# Fitting a nanobody to the helical surface of DksA

How can one binder accommodate acidic, hydrophobic and basic groups lying side by side? This was the problem posed by DksA, a bacterial transcription factor that binds RNA polymerase. Its helices and an adjoining loop presented carboxylates, aromatic rings, lysines and arginines within a single site.

Target sequence: MSPLQLEYFRQQLLQWREDLVEESKQTIENLKDEVRDVGDEAERATRETENSLELRTRDRYRKLISKIDSTLKRVDSGDYGYCVDTGEEIGLDRLSARLTAERTLDAQERWEHLQKQMGD

Starting nanobody: QVQLQESGGGLVQAGGSLRLSCAASGSTADFFHIGWYRQAPGKQRELVAHSTWTGRTTYADSVKGRFTISRDNAKNTVYLQMNSLKPEDTAVYYCNALVIDEDGEADSYWGQGTQVTVSS

Structure prediction before any mutation:
């Protein structure tokens, strides 16, 4: 991976992280507004459904921020773009589709299969 | 599985306007980002504009004030209005969408690209 390609991916990771943080702040503000009691039962039921969706969305953002932070550490250490299991290059096509990829496609499938066995 | 279909590219004289469209279909994905990248011959692909889930927009400095991104969530469509076009805007324009799953994995989906050519 060239220095220009590595910097491209670094900037994408930083941009995604900033956007996720800002989107997470909006979700927190929406949940604070729920503290107020609403007198209409139908309106309250709609509100509760919306809040549940926002909490799940916030959880997904938090998980991705964690993956981005781990990935940025690999960028800084020089390990980004190499499979953590085999040391092989992950490839630009896979990185363009999954920016936080840690493994080649084959290694990822093997890792996921192992996780199912360990979860027994 | 998200499928992205671009339209609206073509040849235009400098100072002219074009409107690109990107229709998203498939598993009715909730996009974290959706937007546009471009790639000129011999250059690296670059972000042009994208919109987040809550409607926050980000623009490349080179297009700020000339290009406007908008979304029609009912149609799962994103638009790029390109005004005051310059020859340096000549590129293949790619629609891009980011989807975040329940485990926090993020995947980018890309359209096939649409050619925009700005003649002097």
């Amino acid at each position: 991976m060239s220095p220009l390609q590595l910097e491209y991916f670094r900037q994408q990771l930083l941009q995604w992280r900033e956007d996720l943080v800002e989107e997470s702040k909006q979700t927190i503000e929406n949940l604070k507004d729920e503290v107020r009691d609403v007198g209409d039962e139908a309106e309250r039921a709609t509100r509760e459904t919306e809040n549940s969706l926002e909490l799940r969305t916030r959880d997904r953002y938090r998980k991705l921020i964690s993956k981005i932070d781990s990935t940025l550490k690999r960028v800084d250490s020089g390990d980004y773009g190499y499979c953590v299991d085999t040391g092989e290059e992950i490839g630009l096509d896979r990185l363009s589709a999954r920016l936080t990829a840690e493994r080649t496609l084959d290694a990822q499938e093997r890792w996921e299969h192992l996780q199912k066995q360990m979860g027994d | 599985q998200v499928q992205l279909q671009e339209s609206g590219g073509g040849l235009v004289q400098a100072g002219g306007s074009l409107r690109l469209s990107c229709a998203a279909s498939g598993s009715t994905a909730d996009f974290f980002h959706i937007g546009w990248y471009r790639q000129a011959p011999g250059k690296q692909r670059e972000l042009v504009a994208h919109s987040t889930w809550t409607g926050r927009t980000t623009y490349a400095d080179s297009v700020k004030g000339r290009f406007t991104i908008s979304r029609d969530n009912a149609k799962n469509t994103v638009y790029l209005q390109m005004n005051s076009l310059k020859p340096e805007d000549t590129a293949v324009y790619y629609c891009n969408a980011l989807v975040i799953d329940e485990d926090g994995e993020a995947d980018s989906y890309w359209g096939q690209g649409t050619q925009v050519t700005v003649s002097s």

All structures and binding changes were computed, not measured, and reflect how a predictive model judged each variant's interface. Numbering runs sequentially along each chain rather than following an antibody scheme. Every substitution was made in the nanobody, on the current lead, which was initially the starting design.

## 1. p.His33Asn, p.Thr52Ile, p.Arg56Asn and p.Ile100Met

This candidate scored far below the starting design and had no reliable pose. Originally, nanobody His33, Thr52 and Arg56 supplied hydrogen bonds or salt bridges to the acidic DksA pair Asp19 and Glu23, while Ile100 rested against DksA Arg60, Tyr61 and Leu64. Depriving the carboxylates of partners may have been costly, but no substitution could be blamed individually.

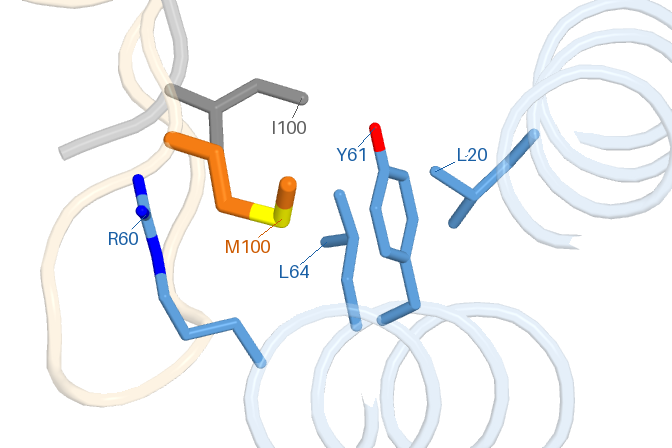
The p.Ile100Met site, with the old side chain gray, the new one orange and DksA Leu20, Arg60, Tyr61 and Leu64 blue. Only one of the repeated predictions is pictured each time, with dashes for its possible hydrogen bonds; only those that persist from model to model count as bonds in the text.

## 2. p.Ser108Asp

Aspartate at position 108 was computed to be strongly unfavorable. The CDR3 serine had lain against DksA Ala97, their backbones hydrogen bonded, whereas the variant could not be placed confidently. A negative charge may have been poorly tolerated so near the target loop's carbonyl oxygens.

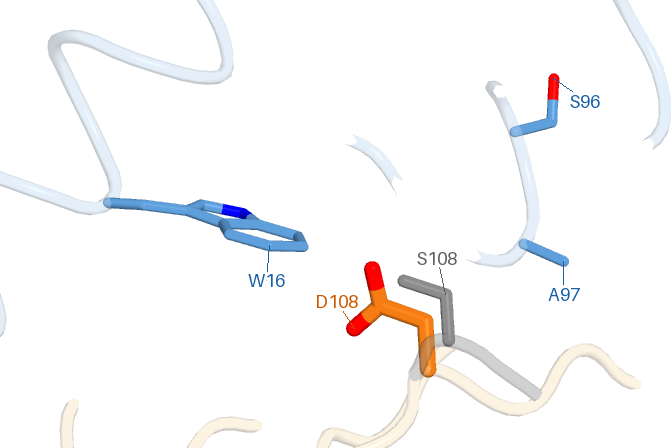
The p.Ser108Asp variant laid onto the earlier pose, beside DksA Trp16, Ser96 and Ala97.

## 3. p.His33Gln

Glutamine at position 33 scored level with the current lead and was not kept. The CDR1 histidine had hydrogen bonded to DksA Asp19, which glutamine only grazed. Nanobody His50 and Arg56, also partners of that carboxylate, perhaps made the bond dispensable.

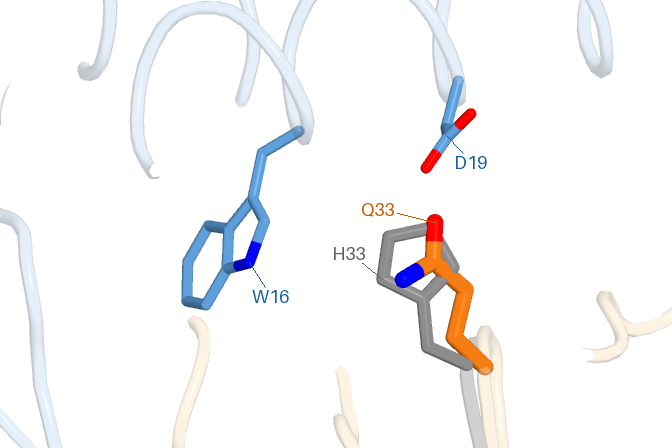
The p.His33Gln site with DksA Trp16 and Asp19.

## 4. p.Phe32Tyr, p.Thr54Ser, p.Leu98Glu and p.Asp101Asn

Together these gave a much poorer predicted binder, with no dependable pose. Nanobody Phe32 had nestled among DksA Asp19, Leu20, Glu23 and Tyr61, and Thr54 had hydrogen bonded to that same glutamate. In CDR3, Leu98 had covered DksA Trp16, while Asp101 was peripheral. Placing a carboxylate against the tryptophan was a plausible penalty, though it was never tested alone.

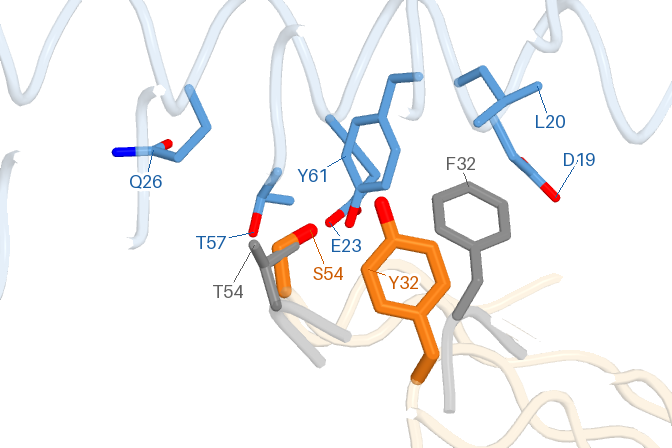
Substitutions p.Phe32Tyr and p.Thr54Ser laid onto the earlier pose, near DksA Asp19, Leu20, Glu23, Gln26 and Tyr61.

## 5. p.Thr52Ser

Serine at position 52 left predicted binding essentially unchanged, so threonine stayed. This CDR2 residue lost its packing against DksA Asp19 and Glu23 but preserved the hydrogen bond to the latter. The threonine methyl group apparently contributed little.

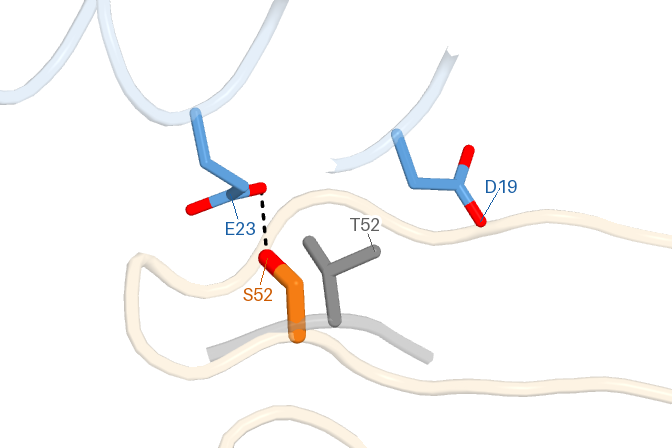
The p.Thr52Ser site with DksA Asp19 and Glu23.

## 6. p.Ala106Trp

The tryptophan candidate underperformed severely in silico. In CDR3, the alanine methyl group had met DksA Trp16 and Leu64. No credible pose emerged for the variant, suggesting insufficient room for an indole ring.

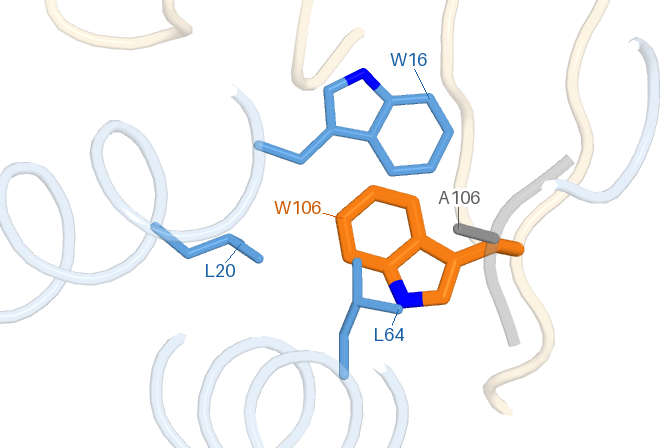
The p.Ala106Trp variant laid onto the earlier pose, with DksA Trp16, Leu20 and Leu64.

## 7. p.Ala106Arg

Arginine at the same position scored far below the current lead, and its placement was uncertain. A long, charged side chain probably suited neither the space nor the nonpolar surface that alanine had found at DksA Trp16 and Leu64.

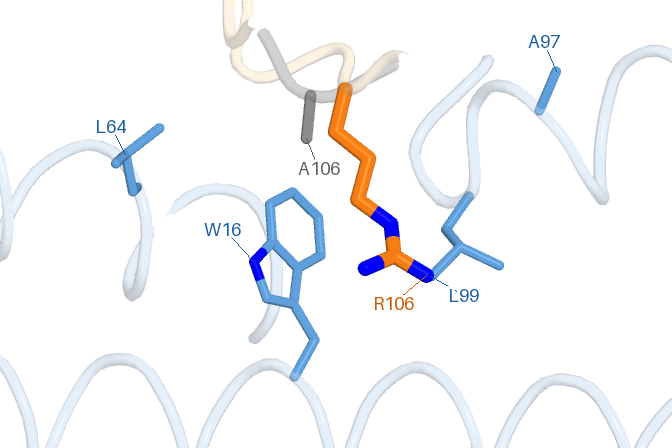
The p.Ala106Arg site with DksA Trp16, Leu64, Ala97 and Leu99.

## 8. p.Phe32Gly, p.Asp101Tyr, p.Asp103Asn and p.Gly104Arg

This combination was computed to be highly unfavorable and yielded no trustworthy complex. Glycine removed the CDR1 ring that had contacted DksA Leu20 and Tyr61. The three CDR3 residues had only skimmed the region around DksA Arg60, Lys63 and Lys67, where an incoming arginine might be repelled. Either effect could have contributed.

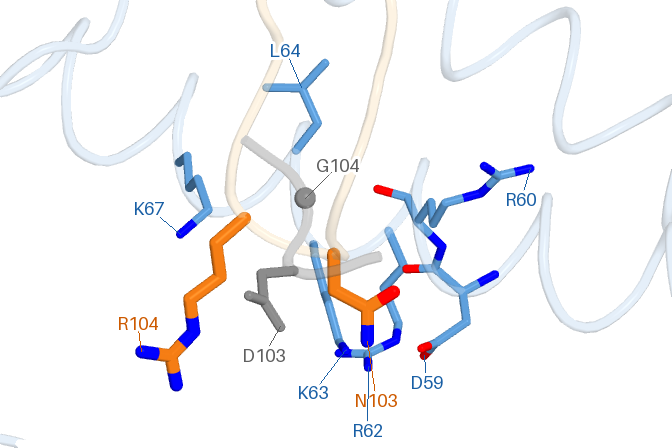
Substitutions p.Gly104Arg and p.Asp103Asn laid onto the earlier pose, near DksA Arg60, Lys63, Leu64 and Lys67.

## 9. p.Ala106Gly

Glycine at position 106 gave a better predicted binder, which became the current lead. Where alanine had pressed against DksA Trp16 and Leu64, glycine merely brushed them, along with target residues Ala97 and Arg98. Taken with the tryptophan and arginine results, this suggested that even a methyl group crowded the site, although added backbone freedom may also have helped.

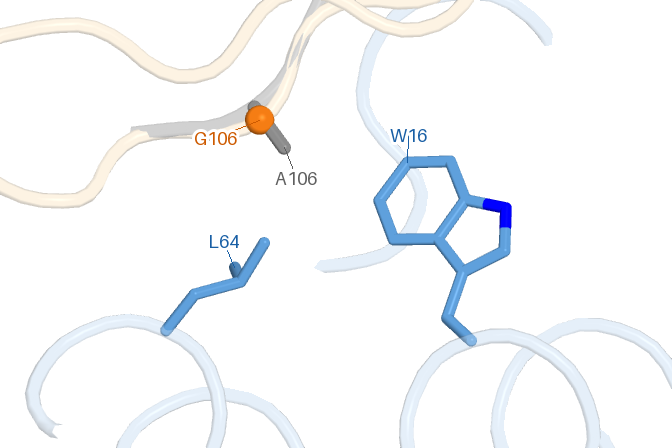
The p.Ala106Gly site with DksA Trp16 and Leu64.

## 10. p.Asp103Glu

Glutamate at position 103 was computed to be neutral and was not adopted. Both acids made only glancing contact with DksA Lys63 and Lys67, so the extra reach brought no salt bridge.

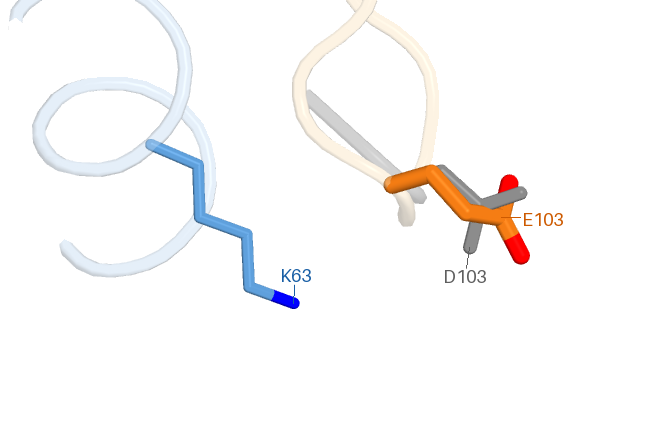
The p.Asp103Glu site with DksA Lys63.

## 11. p.Asp103Asn

The asparagine candidate scored about the same as the current lead, which was retained. The amide stayed at the fringe of DksA Lys63 and Lys67, implying that this CDR3 position did not need a negative charge.

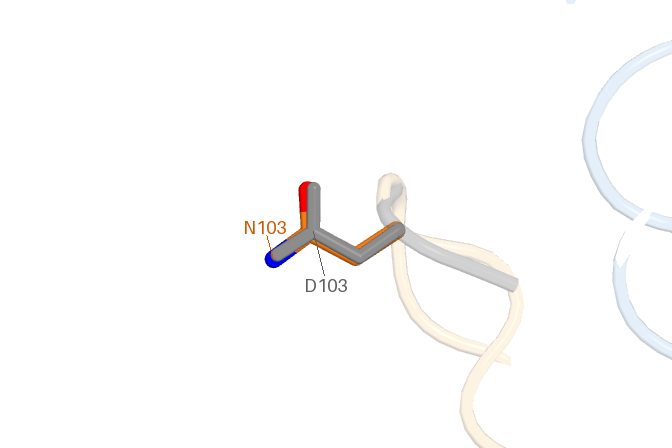
The p.Asp103Asn site, with no DksA residue close enough to be drawn.

## 12. p.Trp53Thr

Threonine at position 53 outperformed the current lead in silico and was carried forward alongside Gly106. Both the old and new CDR2 side chains scarcely reached DksA Glu23 and Tyr61, so the contacts did not explain the gain.

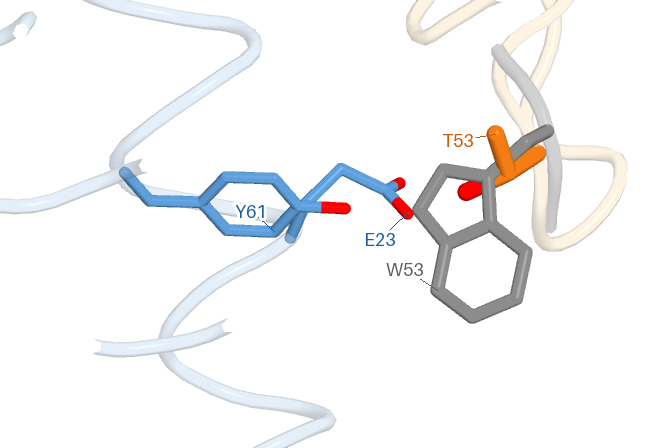
The p.Trp53Thr site with DksA Glu23 and Tyr61.

## 13. p.Phe32Tyr, p.Thr58Leu, p.Ile100Leu and p.Gly104Ala

This candidate was a far poorer predicted binder. Nanobody Tyr32 held none of phenylalanine's contacts steadily, and Leu100 kept DksA Tyr61 and Leu64 but lost both packing and a backbone hydrogen bond with DksA Arg60. Nanobody Leu58 remained marginal, while His50 and Glu105 lost packing against DksA Gln15 and Lys67, respectively.

New contacts did not compensate: nanobody Ala104 met DksA Lys63, and Glu102 formed a salt bridge with DksA Arg60. Disrupted packing at position 32 was a likely, though unisolated, cause.

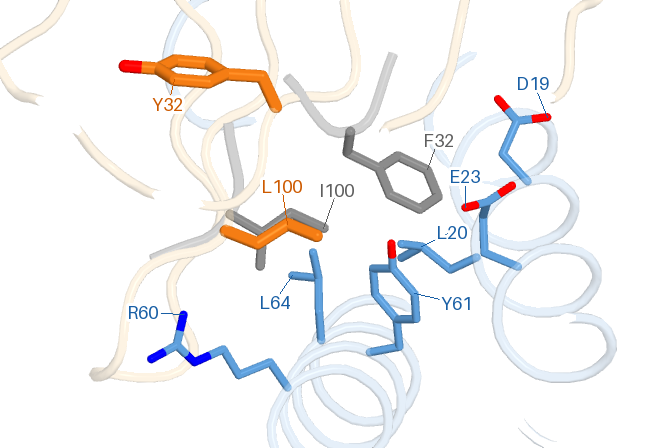
Substitutions p.Ile100Leu and p.Phe32Tyr among DksA Asp19, Leu20, Glu23, Arg60, Tyr61 and Leu64.

## 14. p.Thr58Val, p.Asp103Ser, p.Asp107Asn and p.Ser108Asn

The combination scored above the current lead and replaced it. Nanobody Asn108 preserved serine's contacts with DksA Ala97, adding packing against target Trp16 and a hydrogen bond to the backbone of target Ser96. At nanobody position 107, a salt bridge to DksA Arg98 became a hydrogen bond, while positions 58 and 103 stayed peripheral. In the framework, Arg45 gained contact with DksA Tyr8, and Tyr37 lost a hydrogen bond to DksA Gln12.

Asn108 offered the most plausible explanation, since an amide, unlike the aspartate tried earlier, can donate hydrogen bonds. Its contribution was not separated from the others, however.

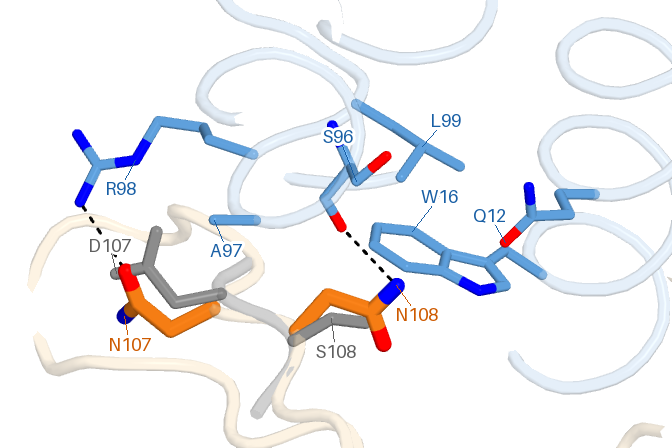
Substitutions p.Ser108Asn and p.Asp107Asn beside DksA Trp16, Ser96, Ala97 and Arg98.

## 15. p.Asp101Thr

Threonine at position 101 matched the current lead in silico and was not kept. Aspartate had lightly touched DksA Arg60 and Arg98, and threonine only the former, consistent with a minor role for this side chain.

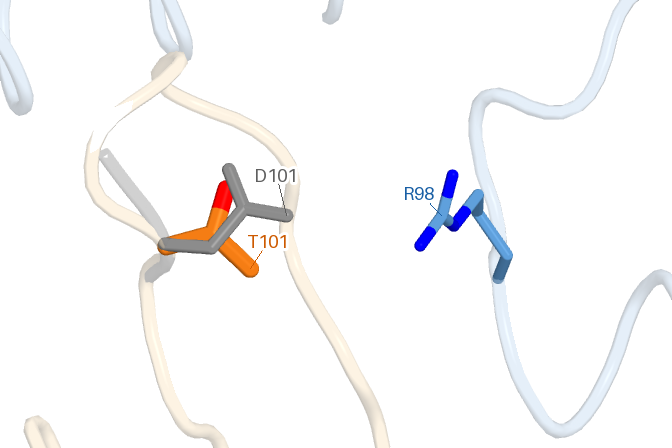
The p.Asp101Thr site with DksA Arg98.

## 16. p.Asn107Asp

Restoring aspartate made no appreciable computed difference, so Asn107 remained. The salt bridge to DksA Arg98 returned, and framework Gln44 gained contact with DksA Leu4. Either polar partner seemed adequate, suggesting that the gain in candidate 14 arose from its other substitutions.

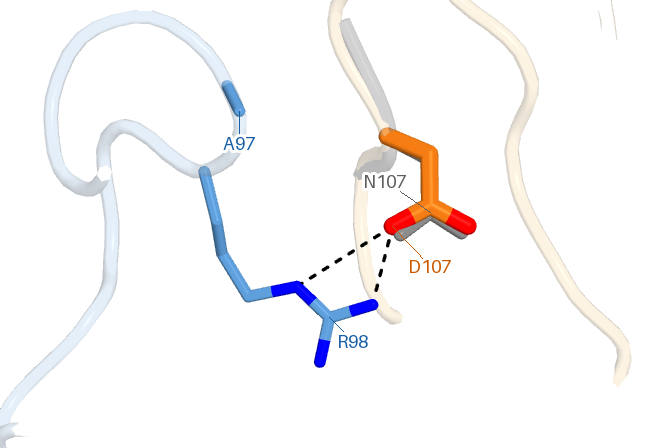
The p.Asn107Asp site with DksA Ala97 and Arg98.

## The resulting design

Candidate 14 was the best overall and a far better predicted binder than the start, with a confidently modelled interface. It carried p.Trp53Thr, p.Thr58Val, p.Asp103Ser, p.Ala106Gly, p.Asp107Asn and p.Ser108Asn.

Final sequence: QVQLQESGGGLVQAGGSLRLSCAASGSTADFFHIGWYRQAPGKQRELVAHSTTTGRTVYADSVKGRFTISRDNAKNTVYLQMNSLKPEDTAVYYCNALVIDESGEGNNYWGQGTQVTVSS

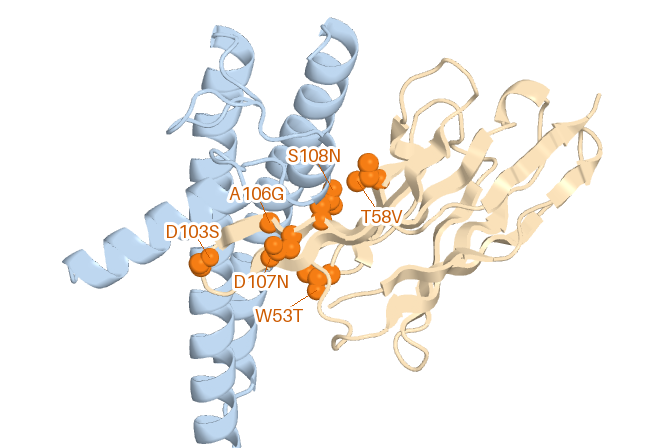
The final complex, with DksA pale blue, the nanobody pale orange and side chains that differ from the start as orange spheres.

## What the predictions favored

The favored nanobody had a hydrophobic center, with Phe32, Leu98 and Ile100 covering DksA Trp16, Leu20, Tyr61 and Leu64. Beside it, the hydrogen bond donors His33, His50, Thr52, Thr54 and cationic Arg56 engaged DksA Asp19 and Glu23. Glutamine was tolerated at nanobody position 33, and serine at 52.

Elsewhere on the nanobody, the predictions favored glycine at 106, threonine over tryptophan at 53 and, less certainly, a neutral amide at 108 facing the target loop. Glu105 paired with DksA Lys67, but negative charge appeared optional at binder positions 101, 103 and 107.

The clearest things to avoid were bulk at 106 and aspartate at 108. Replacing Phe32, putting a charge at 98 or altering several carboxylate partners at once also accompanied large predicted losses, although that evidence came only from combined substitutions.